Interviewer: The target is calmodulin from Euplotes crassus: MEDNQVEGEGDDKPKYKFLTEELEDQVKKWFDSFDKDRDGQIQTSEIGTILRIMNLNPTERELQKMTEKHDSGRTGLVNEEAVKLMVDEKLHDTDTIEEMVEALKCFDNDKDGKVQICDLRWAMTQLGEKMDDAMCDDIINEADPSKQGYFDIMDFAKALKGIK

The starting minibinder is: PSSKEIMLKMKMMMVKLFSAVLEEYKQQGDKDEEVRRMIMILERVIRLLEGRMEELRKEIEEEQ

A model of the two together, with the target as the first chain:
């Protein structure tokens, strides 16, 4: 059962945005090791293991969403192509850390890779819709739990991009 | 509030901040390559955050 999904970009878009030939071979290797019946399918419960072996570390909710997308018939089985698409989708998420860092640099006034909490608080209360002080406090406590007065841009980018 | 709820609010706040910055860049027009680059980056980052917010909202609802 093939589910070939295109993101809706231009007509010359490749089948995979980030999946290289080397990574395709890795997917095939692990897929084949789980395909004990040699029928070209593996159980959806095994997808998370394959992704974790490849250091992609999806959450359970991400796995559930990807599984529902690629096994919409709820057969409990997926083919190798579906697994390749899932790996490509997860690789896309990894590449966006650098873009998040670039966006956060808009708030790095000292150009030292850190955003000062006072600058963040000012932005939260003055730009766009104003937030109340209690909401700002909750966010700042999560972003800077040790009260050092700043957050590291790379650490914050990872927190913003990740599920947790 | 739970840690997931705080993370959702943080992402919501960052979308608002990045959207405000994006609108400032758009008002400058697309005459400068750095401005066009920042517009593209900000639009992508906002879409990513909005997608993550939707996933997180569903996780919070399922935990309740």
């Amino acid at each position: 059962m093939e589910d070939n999904q295109v993101e809706g970009e231009g007509d010359d878009k490749p089948k995979y945005k980030f999946l290289t030939e080397e990574l395709e071979d890795q997917v095939k290797k692990w897929f084949d090791s789980f395909d004990k019946d040699r029928d070209g399918q593996i159980q959806t419960s095994e997808i998370g293991t394959i992704l974790r072996i490849m250091n992609l570390n999806p959450t359970e909710r991400e796995l559930q969403k990807m599984t529902e997308k690629h096994d919409s018939g709820r057969t409990g089985l997926v083919n190798e192509e579906a697994v390749k698409l899932m790996v490509d989708e997860k690789l896309h998420d990894t590449d966006t850390i650098e873009e998040m860092v670039e966006a956060l640099k808009c708030f790095d006034n000292d150009k030292d890779g850190k955003v000062q909490i006072c600058d963040l608080r000012w932005a939260m209360t003055q730009l766009g819709e104003k937030m109340d002080d209690a909401m700002c406090d909750d966010i700042i406590n999560e972003a800077d739990p040790s009260k050092q007065g700043y957050f590291d841009i790379m650490d914050f980018a990872k927190a913003l991009k990740g599920i947790k | 509030p739970s840690s997931k709820e705080i993370m959702l609010k943080m992402k919501m706040m960052m979308v608002k901040l990045f959207s405000a910055v994006l609108e400032e860049y758009k008002q400058q027009g697309d005459k400068d390559e750095e401005v066009r680059r920042m517009i593209m980056i900000l639009e992508r980052v906002i879409r990513l955050l909005e997608g993550r917010m939707e996933e997180l909202r569903k996780e919070i609802e399922e935990e309740q």

Designer: All structures and effects here come from computational prediction, with nothing measured in a lab.

Interviewer: What does p.Leu17Tyr/p.Arg44Gln do to the binder?

Designer: Leu17, on its first helix, rests against target Ala123, Met124 and Leu127, while Arg44, on its second, forms a salt bridge with target Glu99. The modelled interface deteriorates sharply, leaving no reliable pose. Tyrosine may crowd that hydrophobic patch, and glutamine lacks the bridge's charge, so either could be responsible.

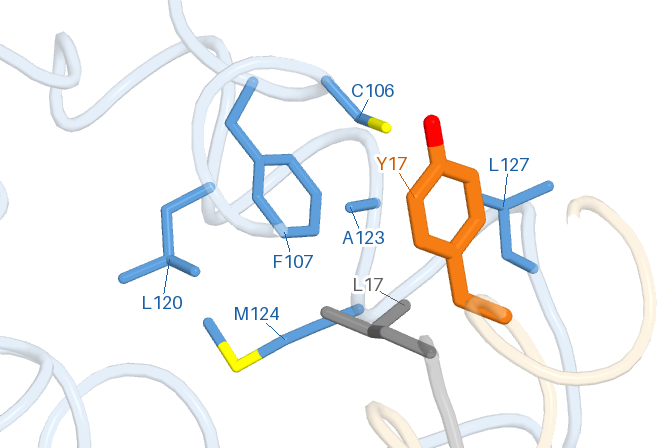
Binder p.Leu17Tyr near target Ala123, Met124 and Leu127, with the old side chain gray, the new one orange and target residues blue. In every panel, a dashed line is a polar contact in that particular model; some don't hold up in repeat predictions, and the text doesn't count them.

Interviewer: And p.Lys16Ile/p.Glu54Lys?

Designer: Lys16 pairs with target Glu129; Glu54 has no lasting partner. Predicted affinity is essentially unchanged, so the starting design remains the incumbent. Neither new residue holds a target contact, suggesting that this salt bridge is dispensable.

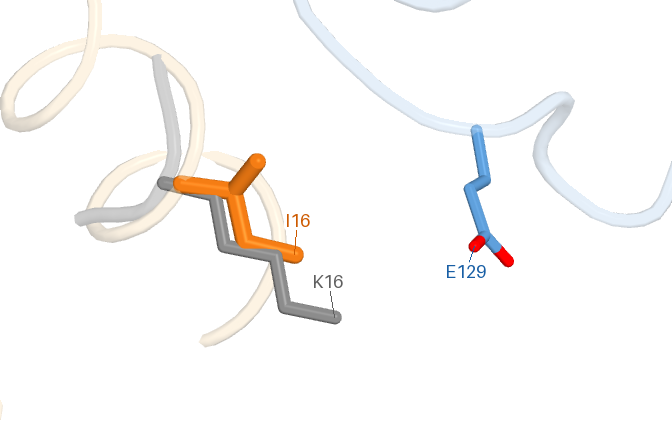
Binder p.Lys16Ile beside target Glu129.

Interviewer: What about p.Leu42Pro/p.Glu59Asn?

Designer: Both sit on the second helix, where Leu42 grazes target Ala103 and Glu59 makes no consistent contact. The pair is predicted to destabilize the complex severely, and the binder cannot be placed with confidence. Proline disrupts helical hydrogen bonding, making it the likelier cause, though it isn't tested alone.

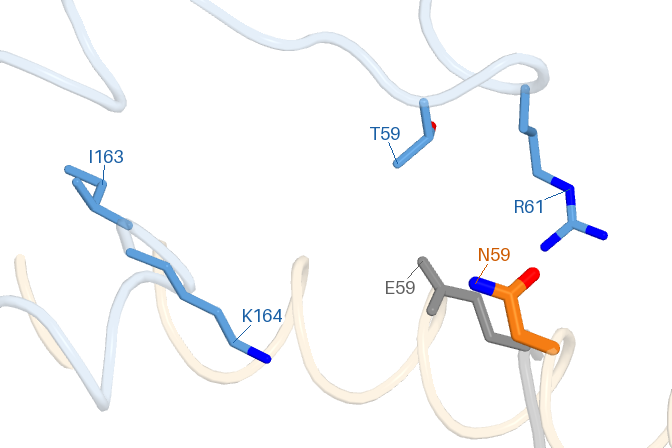
Binder p.Glu59Asn with target Thr59, Arg61, Ile163 and Lys164.

Interviewer: How does p.Leu48Met fare?

Designer: Leu48 leans on target Thr96. This design is predicted to bind more tightly and becomes the incumbent. Met48 lightly touches target Thr96, Met100 and Lys161, while binder Phe18 gains packing against target Met100, and Arg44 against Glu99. Flexible methionine may let its neighbours settle closer.

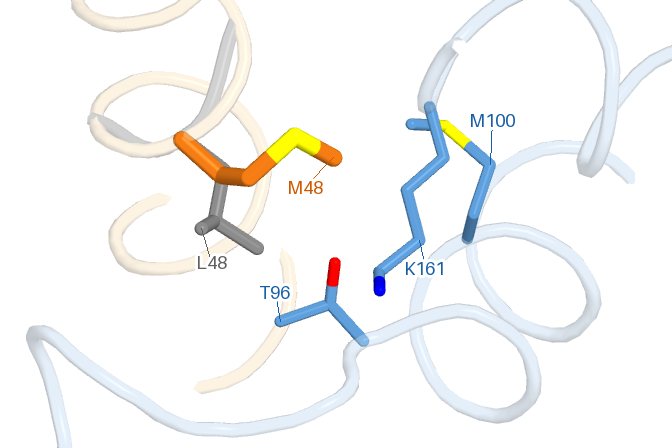
Binder p.Leu48Met near target Thr96, Met100 and Lys161, with the old binder overlaid on the new pose.

Interviewer: And its neighbour, with p.Leu49Val?

Designer: Leu49 lies against target Met100 and Leu160. The modelled interface holds level, and the incumbent stays. Valine keeps Met100 but no longer reaches Leu160, so a smaller hydrophobic residue seems adequate here.

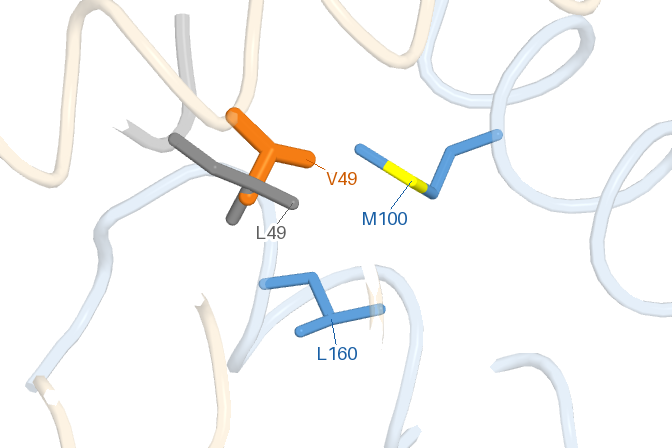
Binder p.Leu49Val with target Met100 and Leu160.

Interviewer: What happens with p.Met10Tyr/p.Leu17Arg?

Designer: Met10 nestles among target Ile139, Phe156 and Leu160, and Leu17 meets Ala123 and Leu127. Predicted affinity decreases steeply, and no dependable pose emerges. A rigid ring at one position and a charge at the other could each fit this hydrophobic surface poorly.

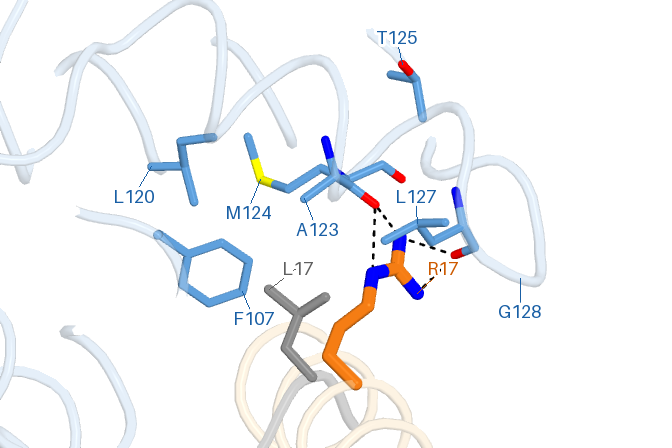
Binder p.Leu17Arg among target Phe107, Ala123, Met124 and Leu127.

Interviewer: How about p.Met7Leu/p.Leu17Val?

Designer: Met7 contacts target Ala159, while Leu17 covers Ala123 and Leu127. The combination is predicted to impair binding greatly. The binder shifts, bringing Leu7 against target Leu160 and Gly162, and Val17 against Phe107, Ala123 and Met124. Every replacement of Leu17 so far fares badly, suggesting that its shape matters as well as its hydrophobicity, but each comes with another substitution.

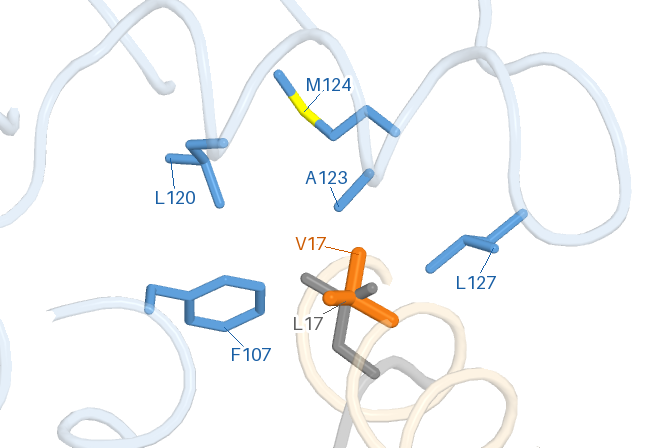
Binder p.Leu17Val among target Phe107, Ala123, Met124 and Leu127.

Interviewer: What comes of p.Lys11Val/p.Met48Tyr?

Designer: Lys11 packs against target Leu160 and hydrogen-bonds to its backbone; Met48 brushes Thr96, Met100 and Lys161. Predicted binding stays about the same, and neither substitution is kept. Val11 loses the hydrogen bond, while Tyr48 packs more fully and bonds to target Lys161. A gain may be offsetting a loss.

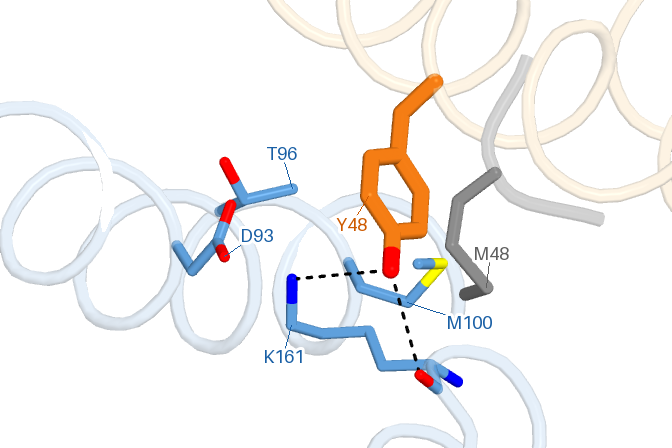
Binder p.Met48Tyr with target Asp93, Thr96, Met100 and Lys161.

Interviewer: And p.Lys11Gln/p.Arg52Glu?

Designer: Lys11 has those same Leu160 contacts. Arg52 bonds to the backbone of target Lys161, close to its positive charge. Predicted affinity hardly moves, so the incumbent stands. Glu52 forms a salt bridge with Lys161, while Gln11 keeps the backbone bond but loses the packing. These effects could also cancel.

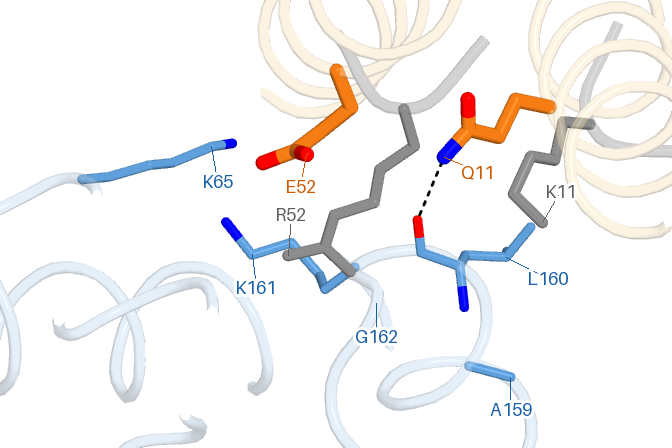
Binder p.Lys11Gln/p.Arg52Glu near target Ala159, Leu160, Lys161 and Gly162.

Interviewer: What does p.Lys9Asn/p.Glu59Leu do?

Designer: Lys9 rests on target Met135 and Ile139, and Glu59 has no regular partner. The modelled interface improves, making this the incumbent. Asn9 retains both contacts, Leu59 grazes target Ile163, binder Leu56 now packs against Ile163, and Lys11 bonds to the backbone of target Gly162. A more hydrophobic helix end may hold the target's tail better, although the credit cannot be divided between the substitutions.

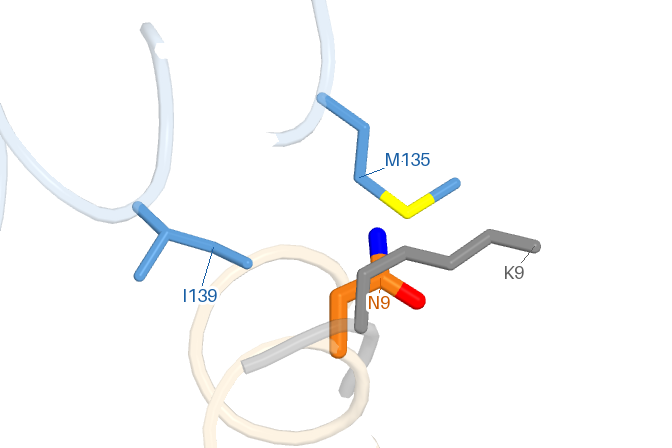
Binder p.Lys9Asn with target Met135 and Ile139.

Interviewer: What about p.Leu56Lys?

Designer: Leu56 supplies that contact with target Ile163. The design is predicted to bind more weakly and is set aside. Lys56 finds no stable partner, and binder Lys11 loses its backbone bonds to target Leu160 and Gly162. Leucine probably helps position the tail in a way charged lysine cannot.

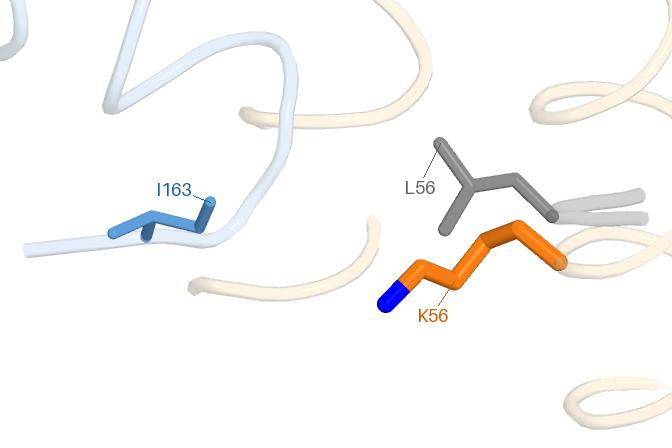
Binder p.Leu56Lys beside target Ile163.

Interviewer: And p.Leu42Glu/p.Leu49Arg?

Designer: Leu42 just reaches target Ala103; Leu49 sits against Met100 and Leu160. Together the substitutions are predicted to destabilize the complex drastically, with no trustworthy pose. Position 49 tolerates valine, but burying a charge there is probably costly. Glu42 could also contribute by disturbing the packing between the binder's helices.

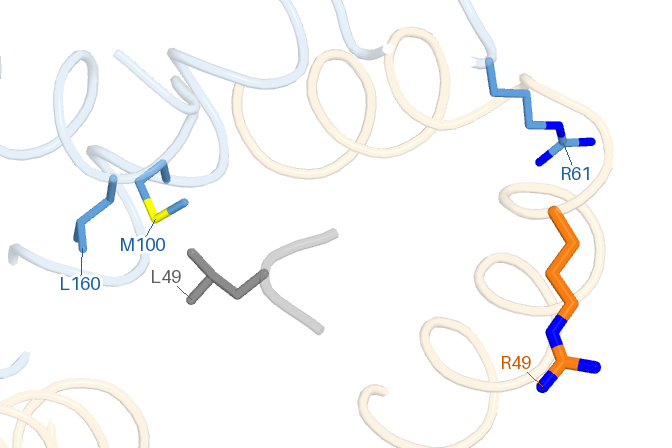
Binder p.Leu49Arg near target Arg61, Met100 and Leu160, with the variant overlaid on the earlier pose.

Interviewer: How does p.Met7Arg/p.Lys16Arg turn out?

Designer: Met7 touches target Ala159, and Lys16 lies against Leu127 while pairing with Glu129. Predicted affinity increases, and both substitutions enter the incumbent. Arg7 only skims target Glu142, and Arg16 keeps Leu127 without the salt bridge. The contacts don't explain the gain, though added positive charge may suit this acidic target.

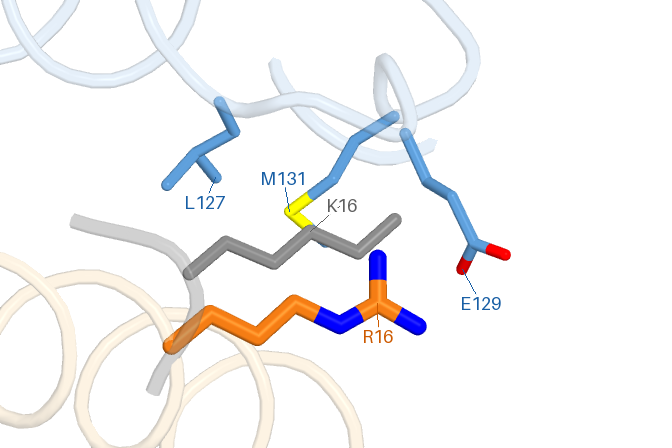
Binder p.Lys16Arg with target Leu127, Glu129 and Met131.

Interviewer: What about p.Lys11His on its own?

Designer: Lys11 now bonds to the backbones of target Ala159 and Leu160 and packs against Leu160. The substitution is predicted to impair binding. His11 keeps both Leu160 contacts but loses Ala159, which binder Arg7 picks up, and Phe18 slips off target Met100. Lysine's reach and charge may better suit the exposed carbonyls at the end of this target helix.

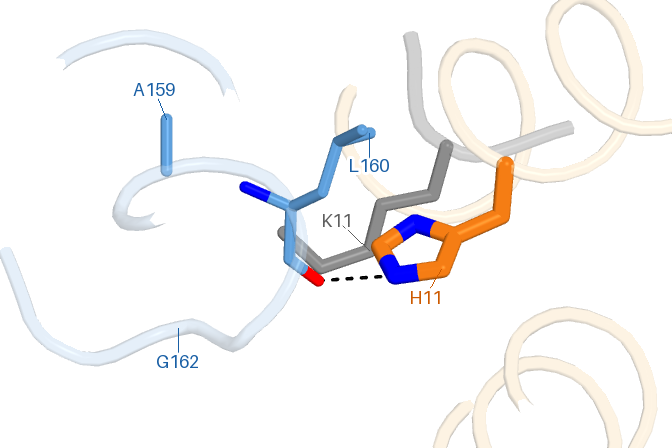
Binder p.Lys11His with target Ala159, Leu160 and Gly162.

Interviewer: And p.Lys11Gln/p.Leu59Glu?

Designer: Lys11 again starts with Ala159 and Leu160, while Leu59 has no persistent contact in this incumbent. The modelled interface deteriorates greatly. Gln11 retains only the Leu160 backbone bond, Glu59 finds no partner, and binder Arg16 moves from target Leu127 to Met131. Both substitutions make the binder more negative, which may matter alongside the lost contacts.

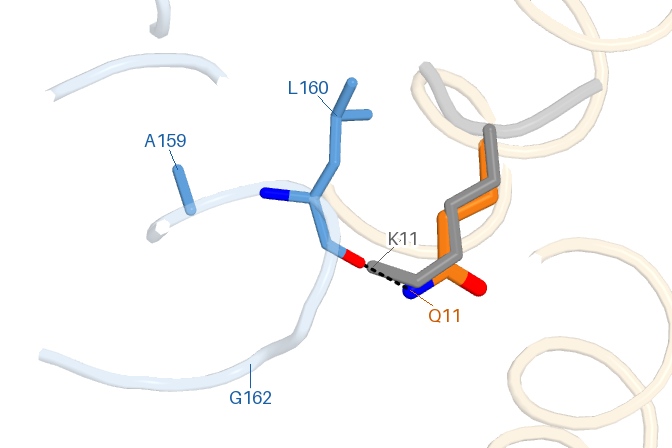
Binder p.Lys11Gln with target Ala159, Leu160 and Gly162.

Interviewer: What happens with p.Lys11Gln/p.Val21Ile?

Designer: Lys11 holds the same backbone site, and Val21 meets target Cys106 and Phe107. This design is predicted to bind far more weakly. Ile21 keeps both partners, and Gln11 again has only its Leu160 bond. Elsewhere, binder Arg16, Phe18 and Val45 lose target Leu127, Met100 and Ala103, respectively. Isoleucine's extra bulk may contribute, but the recurring glutamine is also suspect.

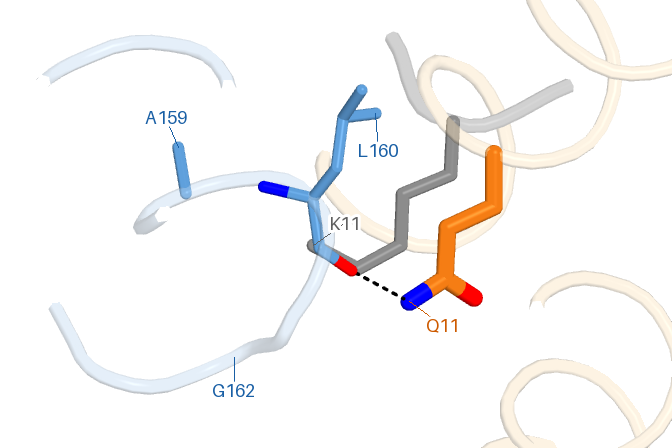
Binder p.Lys11Gln near target Ala159, Leu160 and Gly162.

Interviewer: And p.Lys11Gln/p.Met48Tyr?

Designer: Lys11 grips Ala159 and Leu160, and Met48 rests on target Lys161. Predicted affinity decreases sharply, so the incumbent stays. Tyr48 adds packing on target Met100 and a hydrogen bond to Lys161, yet Gln11 keeps only its Leu160 bond, and Arg16, Phe18 and Val45 lose the same contacts as before. Glutamine is the common factor in these large losses, though it is never isolated. Since glutamine and valine were tolerated in earlier pairs, Lys11's value probably depends on the surrounding sequence.

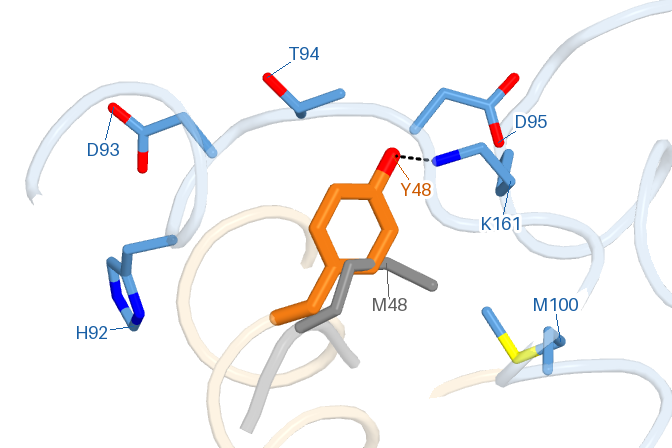
Binder p.Met48Tyr with target Asp93, Met100 and Lys161.

Interviewer: Which design is best overall?

Designer: The one carrying p.Met7Arg/p.Lys9Asn/p.Lys16Arg/p.Leu48Met/p.Glu59Leu. It has a confidently modelled interface and is predicted to bind far more tightly than the start: PSSKEIRLNMKMMMVRLFSAVLEEYKQQGDKDEEVRRMIMILERVIRMLEGRMEELRKLIEEEQ

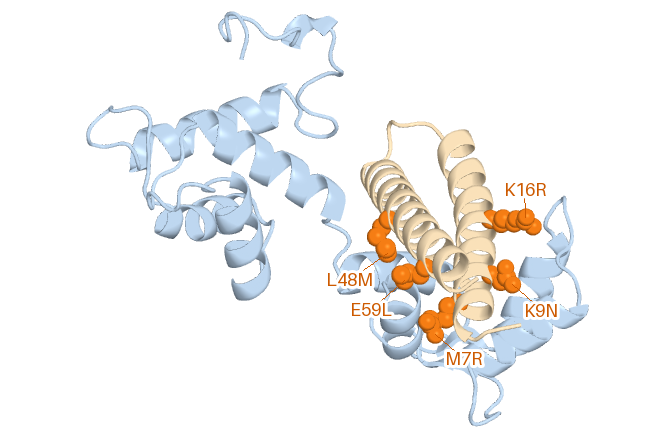
The final complex, with the target pale blue, the binder pale orange and the side chains that differ from the start as orange spheres.

Interviewer: What does this target want from a binder?

Designer: The predictions favor a hydrophobic face built on intact helices. Binder Met10, Met13, Met14, Leu17, Phe18 and Val21 cover a target surface that includes Phe107, Met124, Ile139, Phe156 and Leu160. On the second helix, Val45 and Leu49 meet target Met100, with methionine preferred to leucine at 48. Leucine also beats lysine at 56, although its contact with target Ile163 does not persist in the final model.

Around that core, they favor lysine at binder position 11, bonding to the target backbone at Ala159 and Leu160. Binder Arg37 and Arg44 pair with target Glu102 and Glu99, though neither is tested alone. Arg7 with Arg16, and Asn9 with Leu59, are supported only as pairs.

The things to avoid, judging mostly from combined substitutions, are proline within a helix, charges at binder positions 17, 42 or 49, tyrosine at 10, and a larger or smaller residue in place of Leu17. A new salt bridge or hydrogen bond does not guarantee tighter predicted binding, especially when packing is lost elsewhere.